Designing an antibody Fv against a Massilia antibiotic biosynthesis monooxygenase

The target is an antibiotic biosynthesis monooxygenase from Massilia, or possibly one domain of it. The binder is a 222-residue antibody Fv, with each chain numbered sequentially.

Target sequence: MTGTAFIITFTTRPEAASDFRAMLENLKRDLPAVAGCRGVSIFRAKDDPAVFTLVEQWDSEQAHKAHIDRLTGSGGWDAIAACLLEPPSGRYVSQL

Starting design: VH: EVQLVQSGPELKKPGASVKVSCKASGYSIQLYGTNWVRQAPGQGLEWMGWIIAFMFHTTYADDFKGRFVFSLDTSVSTAYLQISSLKAEDTAVYYCERNLPESNWGQGTLVTVSS VL: DIQVTQSPSSLSASVGDRVTITCITSTDTDNPFNWYQQKPGKVPKLLISGATTLQPGVPSRFSGSGSGTDFTLTISSLQPEDVATYYCLQFIDSILTFGQGTKVEIK

The two are predicted to dock like this:
Amino acid sequence: MTGTAFIITFTTRPEAASDFRAMLENLKRDLPAVAGCRGVSIFRAKDDPAVFTLVEQWDSEQAHKAHIDRLTGSGGWDAIAACLLEPPSGRYVSQL
Amino acid sequence: EVQLVQSGPELKKPGASVKVSCKASGYSIQLYGTNWVRQAPGQGLEWMGWIIAFMFHTTYADDFKGRFVFSLDTSVSTAYLQISSLKAEDTAVYYCERNLPESNWGQGTLVTVSS
Amino acid sequence: DIQVTQSPSSLSASVGDRVTITCITSTDTDNPFNWYQQKPGKVPKLLISGATTLQPGVPSRFSGSGSGTDFTLTISSLQPEDVATYYCLQFIDSILTFGQGTKVEIK
Repeated sequence: MTGTAFIITFTTRPEAASDFRAMLENLKRDLPAVAGCRGVSIFRAKDDPAVFTLVEQWDSEQAHKAHIDRLTGSGGWDAIAACLLEPPSGRYVSQL
Repeated sequence: EVQLVQSGPELKKPGASVKVSCKASGYSIQLYGTNWVRQAPGQGLEWMGWIIAFMFHTTYADDFKGRFVFSLDTSVSTAYLQISSLKAEDTAVYYCERNLPESNWGQGTLVTVSS
Repeated sequence: DIQVTQSPSSLSASVGDRVTITCITSTDTDNPFNWYQQKPGKVPKLLISGATTLQPGVPSRFSGSGSGTDFTLTISSLQPEDVATYYCLQFIDSILTFGQGTKVEIK
């Protein structure tokens, strides 16, 4: 079945950027093992060390939403949110 | 300080609709999820589901798929629960709750459905 | 379907007694297992997250233990202000499920 991609950009508080980067390095290692995840690519803005973009590959939108539910229910999302300056921007995308 | 302030009690007839509001202050409703919990008179707590604004993602527990709709208006930092086609068994206190390690609950909204 | 069975449904104990409340889940879970307290006429309050993590401001007489399918809330020395209904909450497969509740009273 055709998978789906999710692109999301986080902007952290400047003082949290280093901790957030460390969190993302753990995520890069762990996310591919999550049910329905095919992989992740993580980027940091060259002009702003507090801005990070993830491109995640999933089996389906449902698989990604289930992951978000688990992250939220476990308190993992709260740890991410505590680092952020503003709400992240995310969307499902198709590869052209 | 984090606060969740809910709309006042509602008295409705079967078949009507109700919209309960939950105004958040002290945090970004776009950044943190909002849970909805029901408690019928003399009964336990029932998780109804949650809504996560930045993802436009809503999850409903099985018993609450259909007539129950969660929504957000981020411009006024308010979450909503709408219940359509009200039934007598919908009589309950409805709570909103912020999805954080430190629990913050609205004061509850009593919805009474009677003929 | 996820089931959470909480026991006992009610109990009555003396001040200073050790109180134990158990939740058994139908599914082994790696996800957090939370405990809530609801005092009469009040909104619920989170006591313990992740089965064992005591929330700020919660007295140390409260503790949580367990893993897999069996989880326990313990009050090491019951106090008058602990009169409440206690609920466990399990997260699995995008669904949260409360236990039926345990009403705790003082003799």

The site on the target is mostly helical, running from H64 to A82, with the strand residues F6, I8 and Y92 and the loop residues L84, E86, P87 and P88 alongside. Binder residues are marked VH or VL throughout, and unmarked residues belong to the target. All structures and changes in binding described here are computed, and none has been measured.

The first variant is VH L31G/I52T/T59L. In the starting design, VH L31 in CDR-H1 makes a backbone hydrogen bond to W77 and rests against A81 and L84. In CDR-H2, VH I52 touches T72 and VH T59 hydrogen-bonds to D69. The model expects binding to fall, so the starting design stays. The variant cannot be placed reliably on the target. Glycine gives up a hydrophobic side chain, threonine shrinks another, and leucine has no hydroxyl to offer D69, so any of the swaps could be responsible.

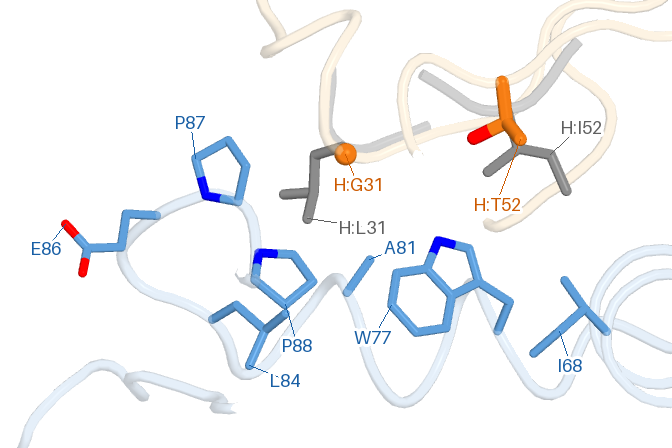
VH L31G and I52T laid onto the earlier pose near target I68, W77, A81 and L84, with old side chains gray, new ones orange and target residues blue. Dashes in these pictures mark polar contacts in a single prediction; the text counts only contacts that most of the models share.

VH F54A replaces a CDR-H2 ring that lies against I8, W77 and P88. There is reason to expect that this makes binding stronger, and it becomes the best design so far. The alanine still touches W77 and P88, while VH I52 now reaches W77 and VH M55 reaches I8 and I68. The phenyl ring may have fitted in a way that held its neighbors off this hydrophobic patch.

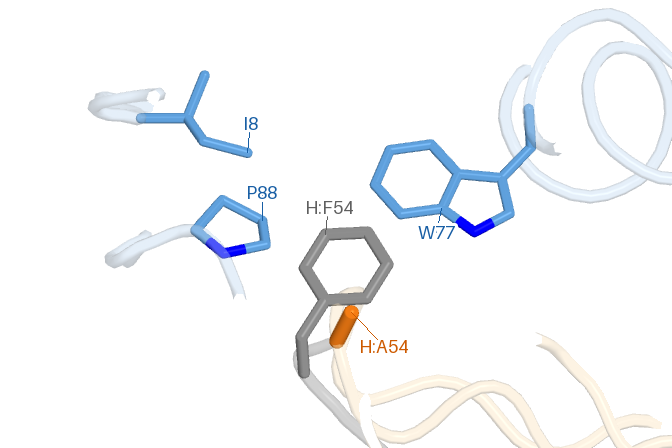
VH F54A with target I8, W77 and P88.

VH L31Y/Y32N changes adjacent CDR-H1 residues: the leucine that meets W77, A81 and L84, and the tyrosine that leans on A81. Predicted binding is much lower, and both swaps are dropped. No dependable pose emerges. A tyrosine may be too bulky at VH 31, or asparagine may cover A81 poorly from VH 32.

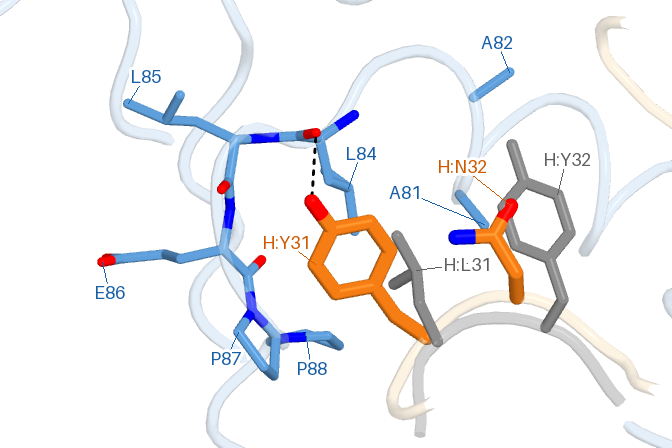
VH L31Y/Y32N with target A81, A82 and the loop from L84 to P88.

VH L100V alters a CDR-H3 residue that lies against D78 and makes a backbone hydrogen bond to it. This binder is predicted to engage the target less tightly than the best design so far, and the leucine stays. Its position on the target is uncertain. Valine has the same backbone groups, but branching so close to the main chain could change how the loop presents them.

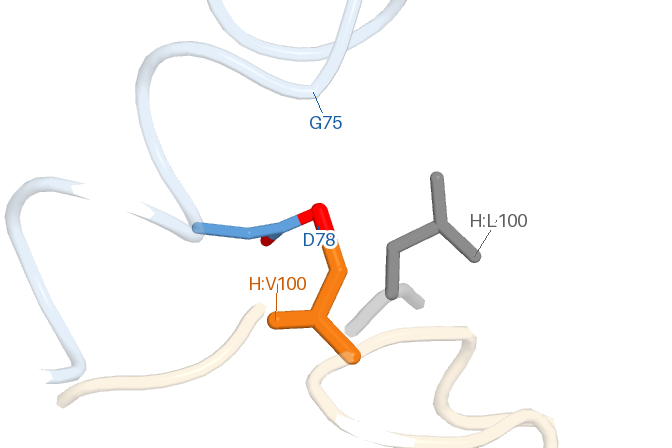
VH L100V with target G75 and D78.

VH Q30N/L31Y/Y32R rewrites a stretch of CDR-H1 in which VH Q30 touches P87, VH L31 meets W77, A81 and L84, and VH Y32 touches A81. Computed binding strength seems far below that of the best design so far, and nothing is kept. Again there is no reliable pose. Both variants with tyrosine at VH 31 fare badly, which casts suspicion on it, but both also remove VH Y32.

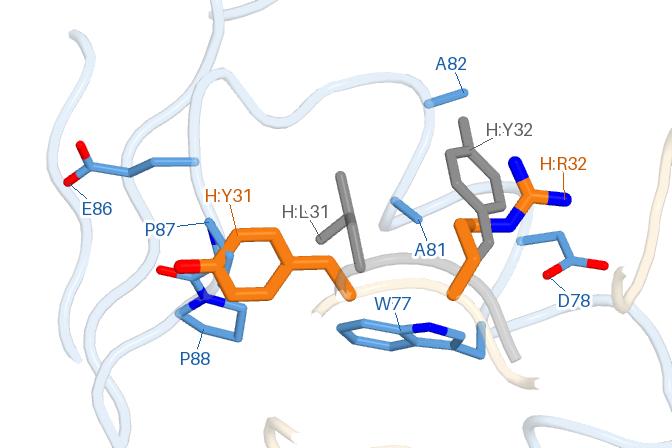
VH L31Y and Y32R laid onto the earlier pose near target W77, D78, A81 and P87.

VH I52L exchanges the isoleucine that now touches T72 and W77 for its isomer. The model expects binding to rise, and the swap is carried forward. The leucine keeps W77 and lets go of T72, so the contacts alone do not explain the gain. Moving the branch away from the backbone may allow a more relaxed fit.

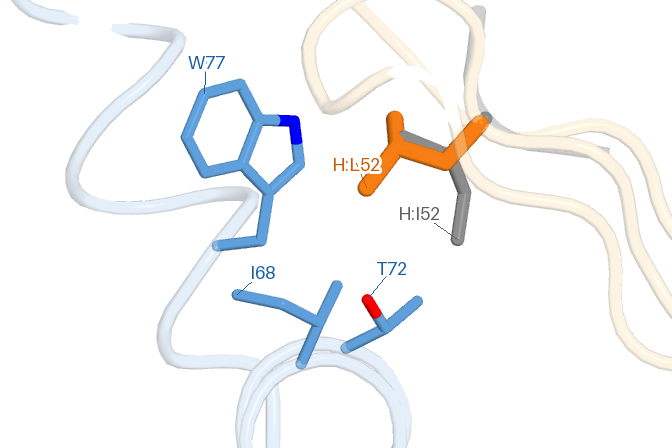
VH I52L with target I68, T72 and W77.

The next variant pairs VH G33S in CDR-H1 with VL I92A in CDR-L3. Neither original residue has a lasting contact with the target. There is reason to expect much weaker binding, and the pair is discarded. The model settles on no clear pose. An effect on loop shape or on room for neighbors is plausible, though this variant cannot say which swap matters.

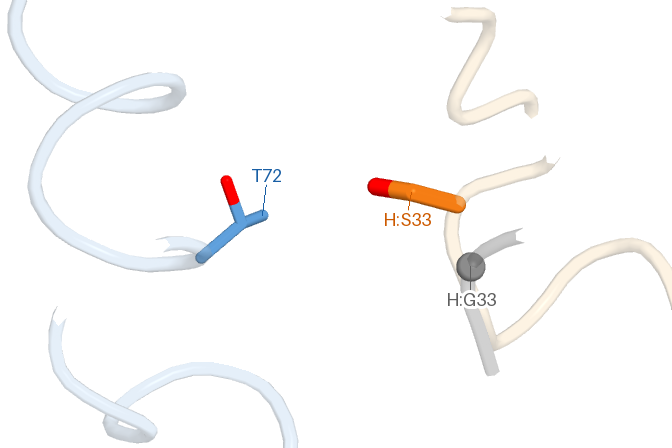
VH G33S with target T72.

VL P32Y/S94A changes the CDR-L1 proline that sits against G73 and S74 and the CDR-L3 serine that touches D69. Predicted binding is far lower, so both original residues remain. There is no trustworthy pose to inspect. A compact proline plausibly suits a close approach to a target glycine better than tyrosine does, but the lost serine hydroxyl may also count.

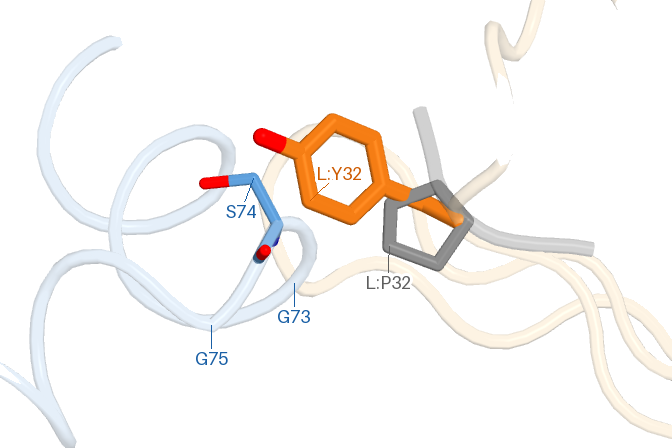
VL P32Y laid onto the earlier pose near target G73, S74 and G75.

VH S28R puts a long, positively charged side chain at a CDR-H1 position with no regular target contact. The binder is predicted to hold the target about as tightly as the best design so far, and the swap is not adopted. The arginine does form a hydrogen bond to the backbone of L85. At the edge of the interface, that bond may only just repay the cost of displacing water and ordering a flexible side chain.

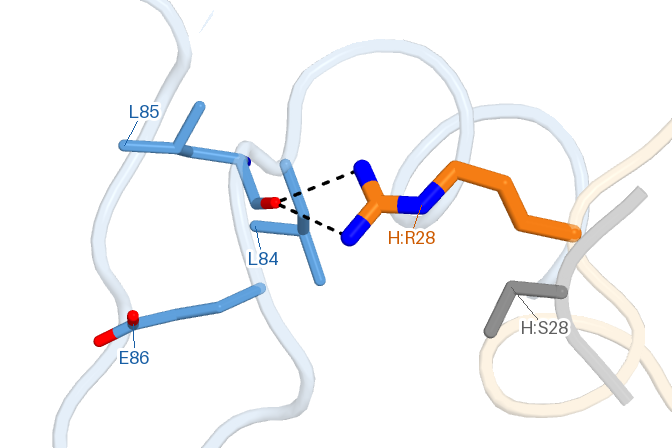
VH S28R with target L84, L85 and E86.

Another variant combines VH G33S, where the glycine has no stable contact, with VL P32Y, where the proline meets G73 and S74. Modelled binding strength seems far lower, and neither swap is kept. The pose is again unresolved. Each swap has already appeared in a much weaker variant, and combining them does not separate their effects.

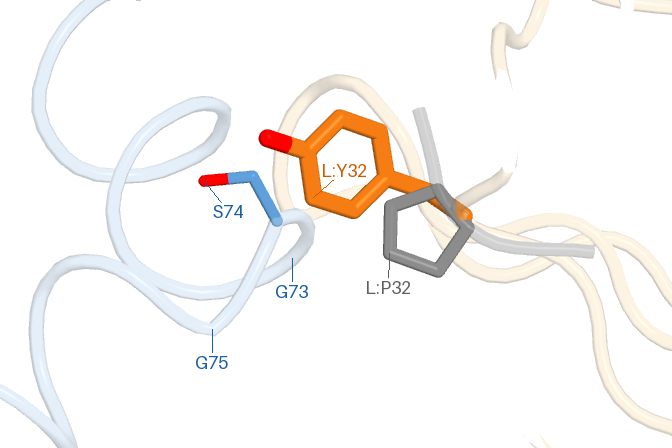
VL P32Y, from the variant that also carries VH G33S, laid onto the earlier pose near target G73, S74 and G75.

VH L100V is tried again, now alongside VH L52, in a design where VH L100 only grazes D78. The model expects binding to fall sharply, and the leucine is retained. No convincing pose is found. So light a contact does not account for the loss, which fits the idea that leucine helps to shape CDR-H3.

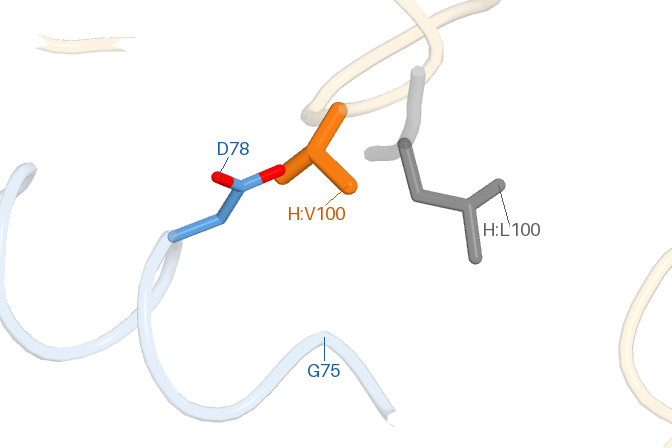
VH L100V laid onto the earlier pose near target G75 and D78.

VH L31I/F56G with VL F91L changes three loops at once. VH L31 bonds to W77 through the backbone and touches L84, VH F56 lies on G90, and VL F91 covers D69, R70 and G73. There is reason to expect stronger binding, and all three swaps enter the best design so far. VH I31 keeps the hydrogen bond and meets A81, E86 and P87, VH G56 has no persistent contact, and VL L91 retains only R70. The isoleucine may fit the target loop better, or shedding the rings may ease crowding. No swap can take the credit alone.

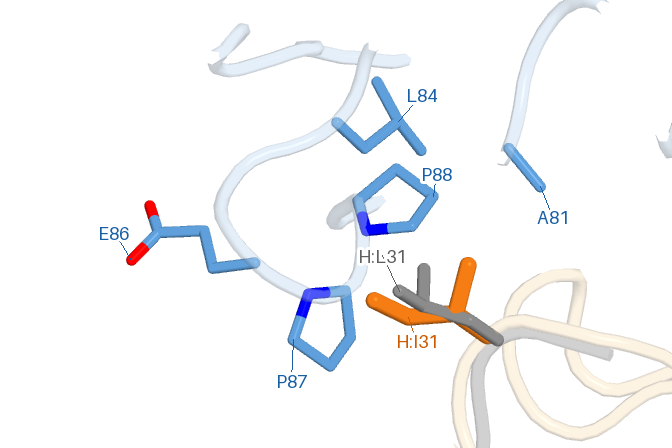
VH L31I with target A81, L84, E86, P87 and P88.

VH A54W/M55L returns to CDR-H2, where the alanine touches W77 and P88 and the methionine touches F6, I8, I68 and W77. Predicted binding is higher, and both swaps are carried forward. The tryptophan spans I8, I68, W77 and P88, while the leucine sits against F6, H64 and I68. VL L91 gains G73 and S74, although VH L52 loses W77 and VH H57 loses I68. The pair appears to divide the hydrophobic patch more effectively. Since phenylalanine at VH 54 did worse than alanine, shape and surroundings probably matter as well as size.

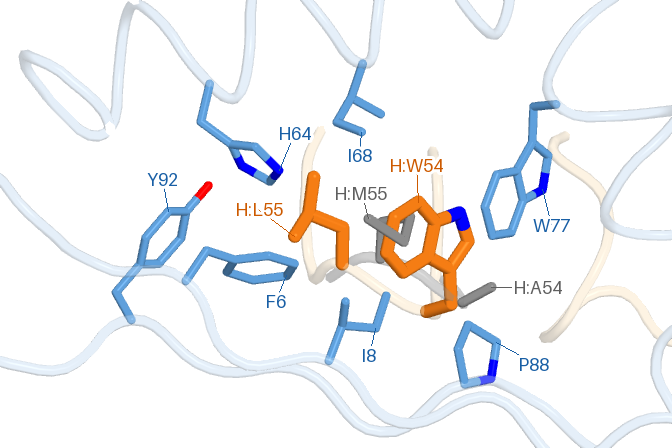
VH A54W/M55L with target F6, I8, H64, I68, W77, P88 and Y92.

VH W54A removes the ring that contacts I8, I68, W77 and P88 while leaving VH L55 in place. This binder is predicted to engage the target far less tightly, so the tryptophan stays. The variant has no well-defined pose. This single swap shows that the current design depends on the tryptophan in the model. Alanine may have sufficed earlier because the neighboring methionine reached I8 and W77.

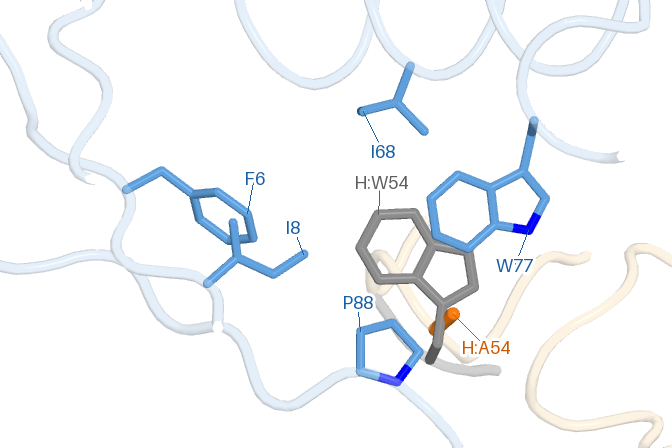
VH W54A laid onto the earlier pose near target F6, I8, I68, W77 and P88.

VH L55M with VL S94A changes the leucine against F6, H64 and I68 and the serine that now hydrogen-bonds to the backbone of A66. Computed binding strength seems lower than for the best design so far, and both swaps are set aside. The methionine touches only I68, and the alanine rests on D69 without the hydrogen bond. Either the thinner hydrophobic coverage or the missing hydroxyl could explain the decline.

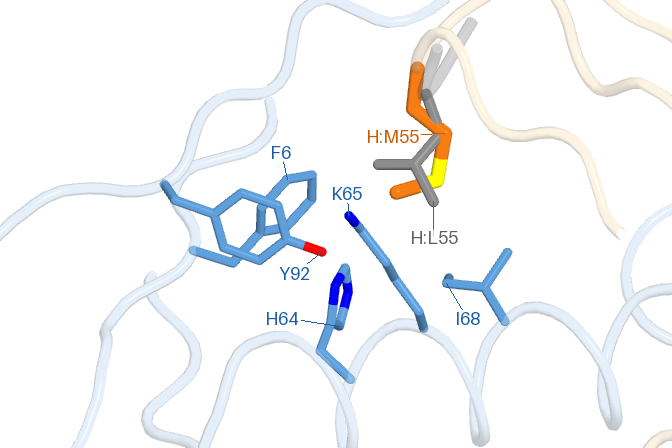
VH L55M with target F6, H64, K65, I68 and Y92.

VH G33S is tried by itself, again replacing a glycine with no consistent target contact. The model expects a large drop in binding, and the glycine is kept. The binder shifts on the target, leaving the serine just brushing N26. VH W50 loses its hydrogen bond to D69, VH W54 loses I68 and VH L55 loses H64. The original pose apparently needs the space or backbone freedom that glycine provides, which could also explain the earlier variants carrying this swap.

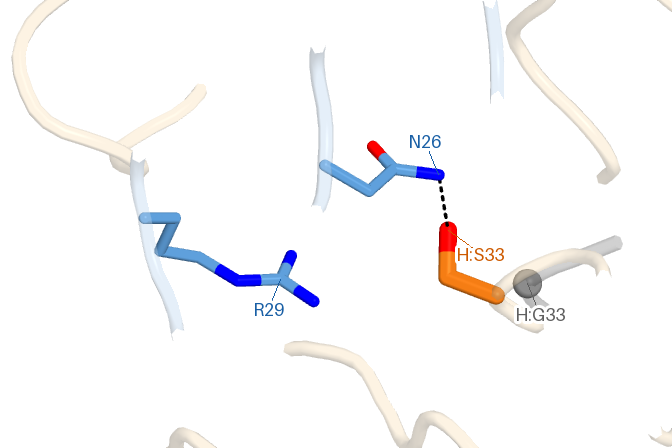
VH G33S with target N26 and R29, with the old binder laid onto the new pose.

The best design overall carries VH L31I/I52L/F54W/M55L/F56G and VL F91L. It is predicted to bind far better than the starting design, and its interface is modelled with confidence.

Final design: VH: EVQLVQSGPELKKPGASVKVSCKASGYSIQIYGTNWVRQAPGQGLEWMGWILAWLGHTTYADDFKGRFVFSLDTSVSTAYLQISSLKAEDTAVYYCERNLPESNWGQGTLVTVSS VL: DIQVTQSPSSLSASVGDRVTITCITSTDTDNPFNWYQQKPGKVPKLLISGATTLQPGVPSRFSGSGSGTDFTLTISSLQPEDVATYYCLQLIDSILTFGQGTKVEIK

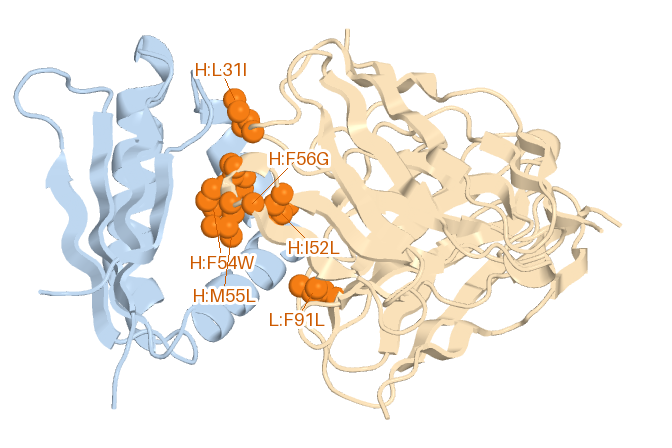
The whole final complex, with the target pale blue, the binder pale orange and side chains that differ from the start as orange spheres.

The predictions favor close hydrophobic coverage of the target patch formed by F6, I8, I68, W77 and P88, best achieved here by VH W54 beside VH L55. They also prefer leucine to isoleucine at VH 52. Against A81 and the L84 to P87 loop, the best design uses a medium aliphatic side chain, VH I31, whose backbone bonds to W77, flanked by VH Q30 and VH Y32.

Along the helices, the favored design offers polar partners: VH W50, VH H57 and VH T59 hydrogen-bond to D69, VL S94 to the backbone of A66, and the backbone of VH L100 to D78. The nonpolar VL L91 lies against R70, G73 and S74, with the compact VL P32 also touching S74.

The predictions argue most directly against serine at VH 33, valine at VH 100, and alanine at VH 54 when VH 55 is leucine. Tyrosine at VH 31 or VL 32 also looks unfavorable, though each was tried only with other swaps. An extra hydrogen bond at the rim, from VH R28, brings no clear predicted gain.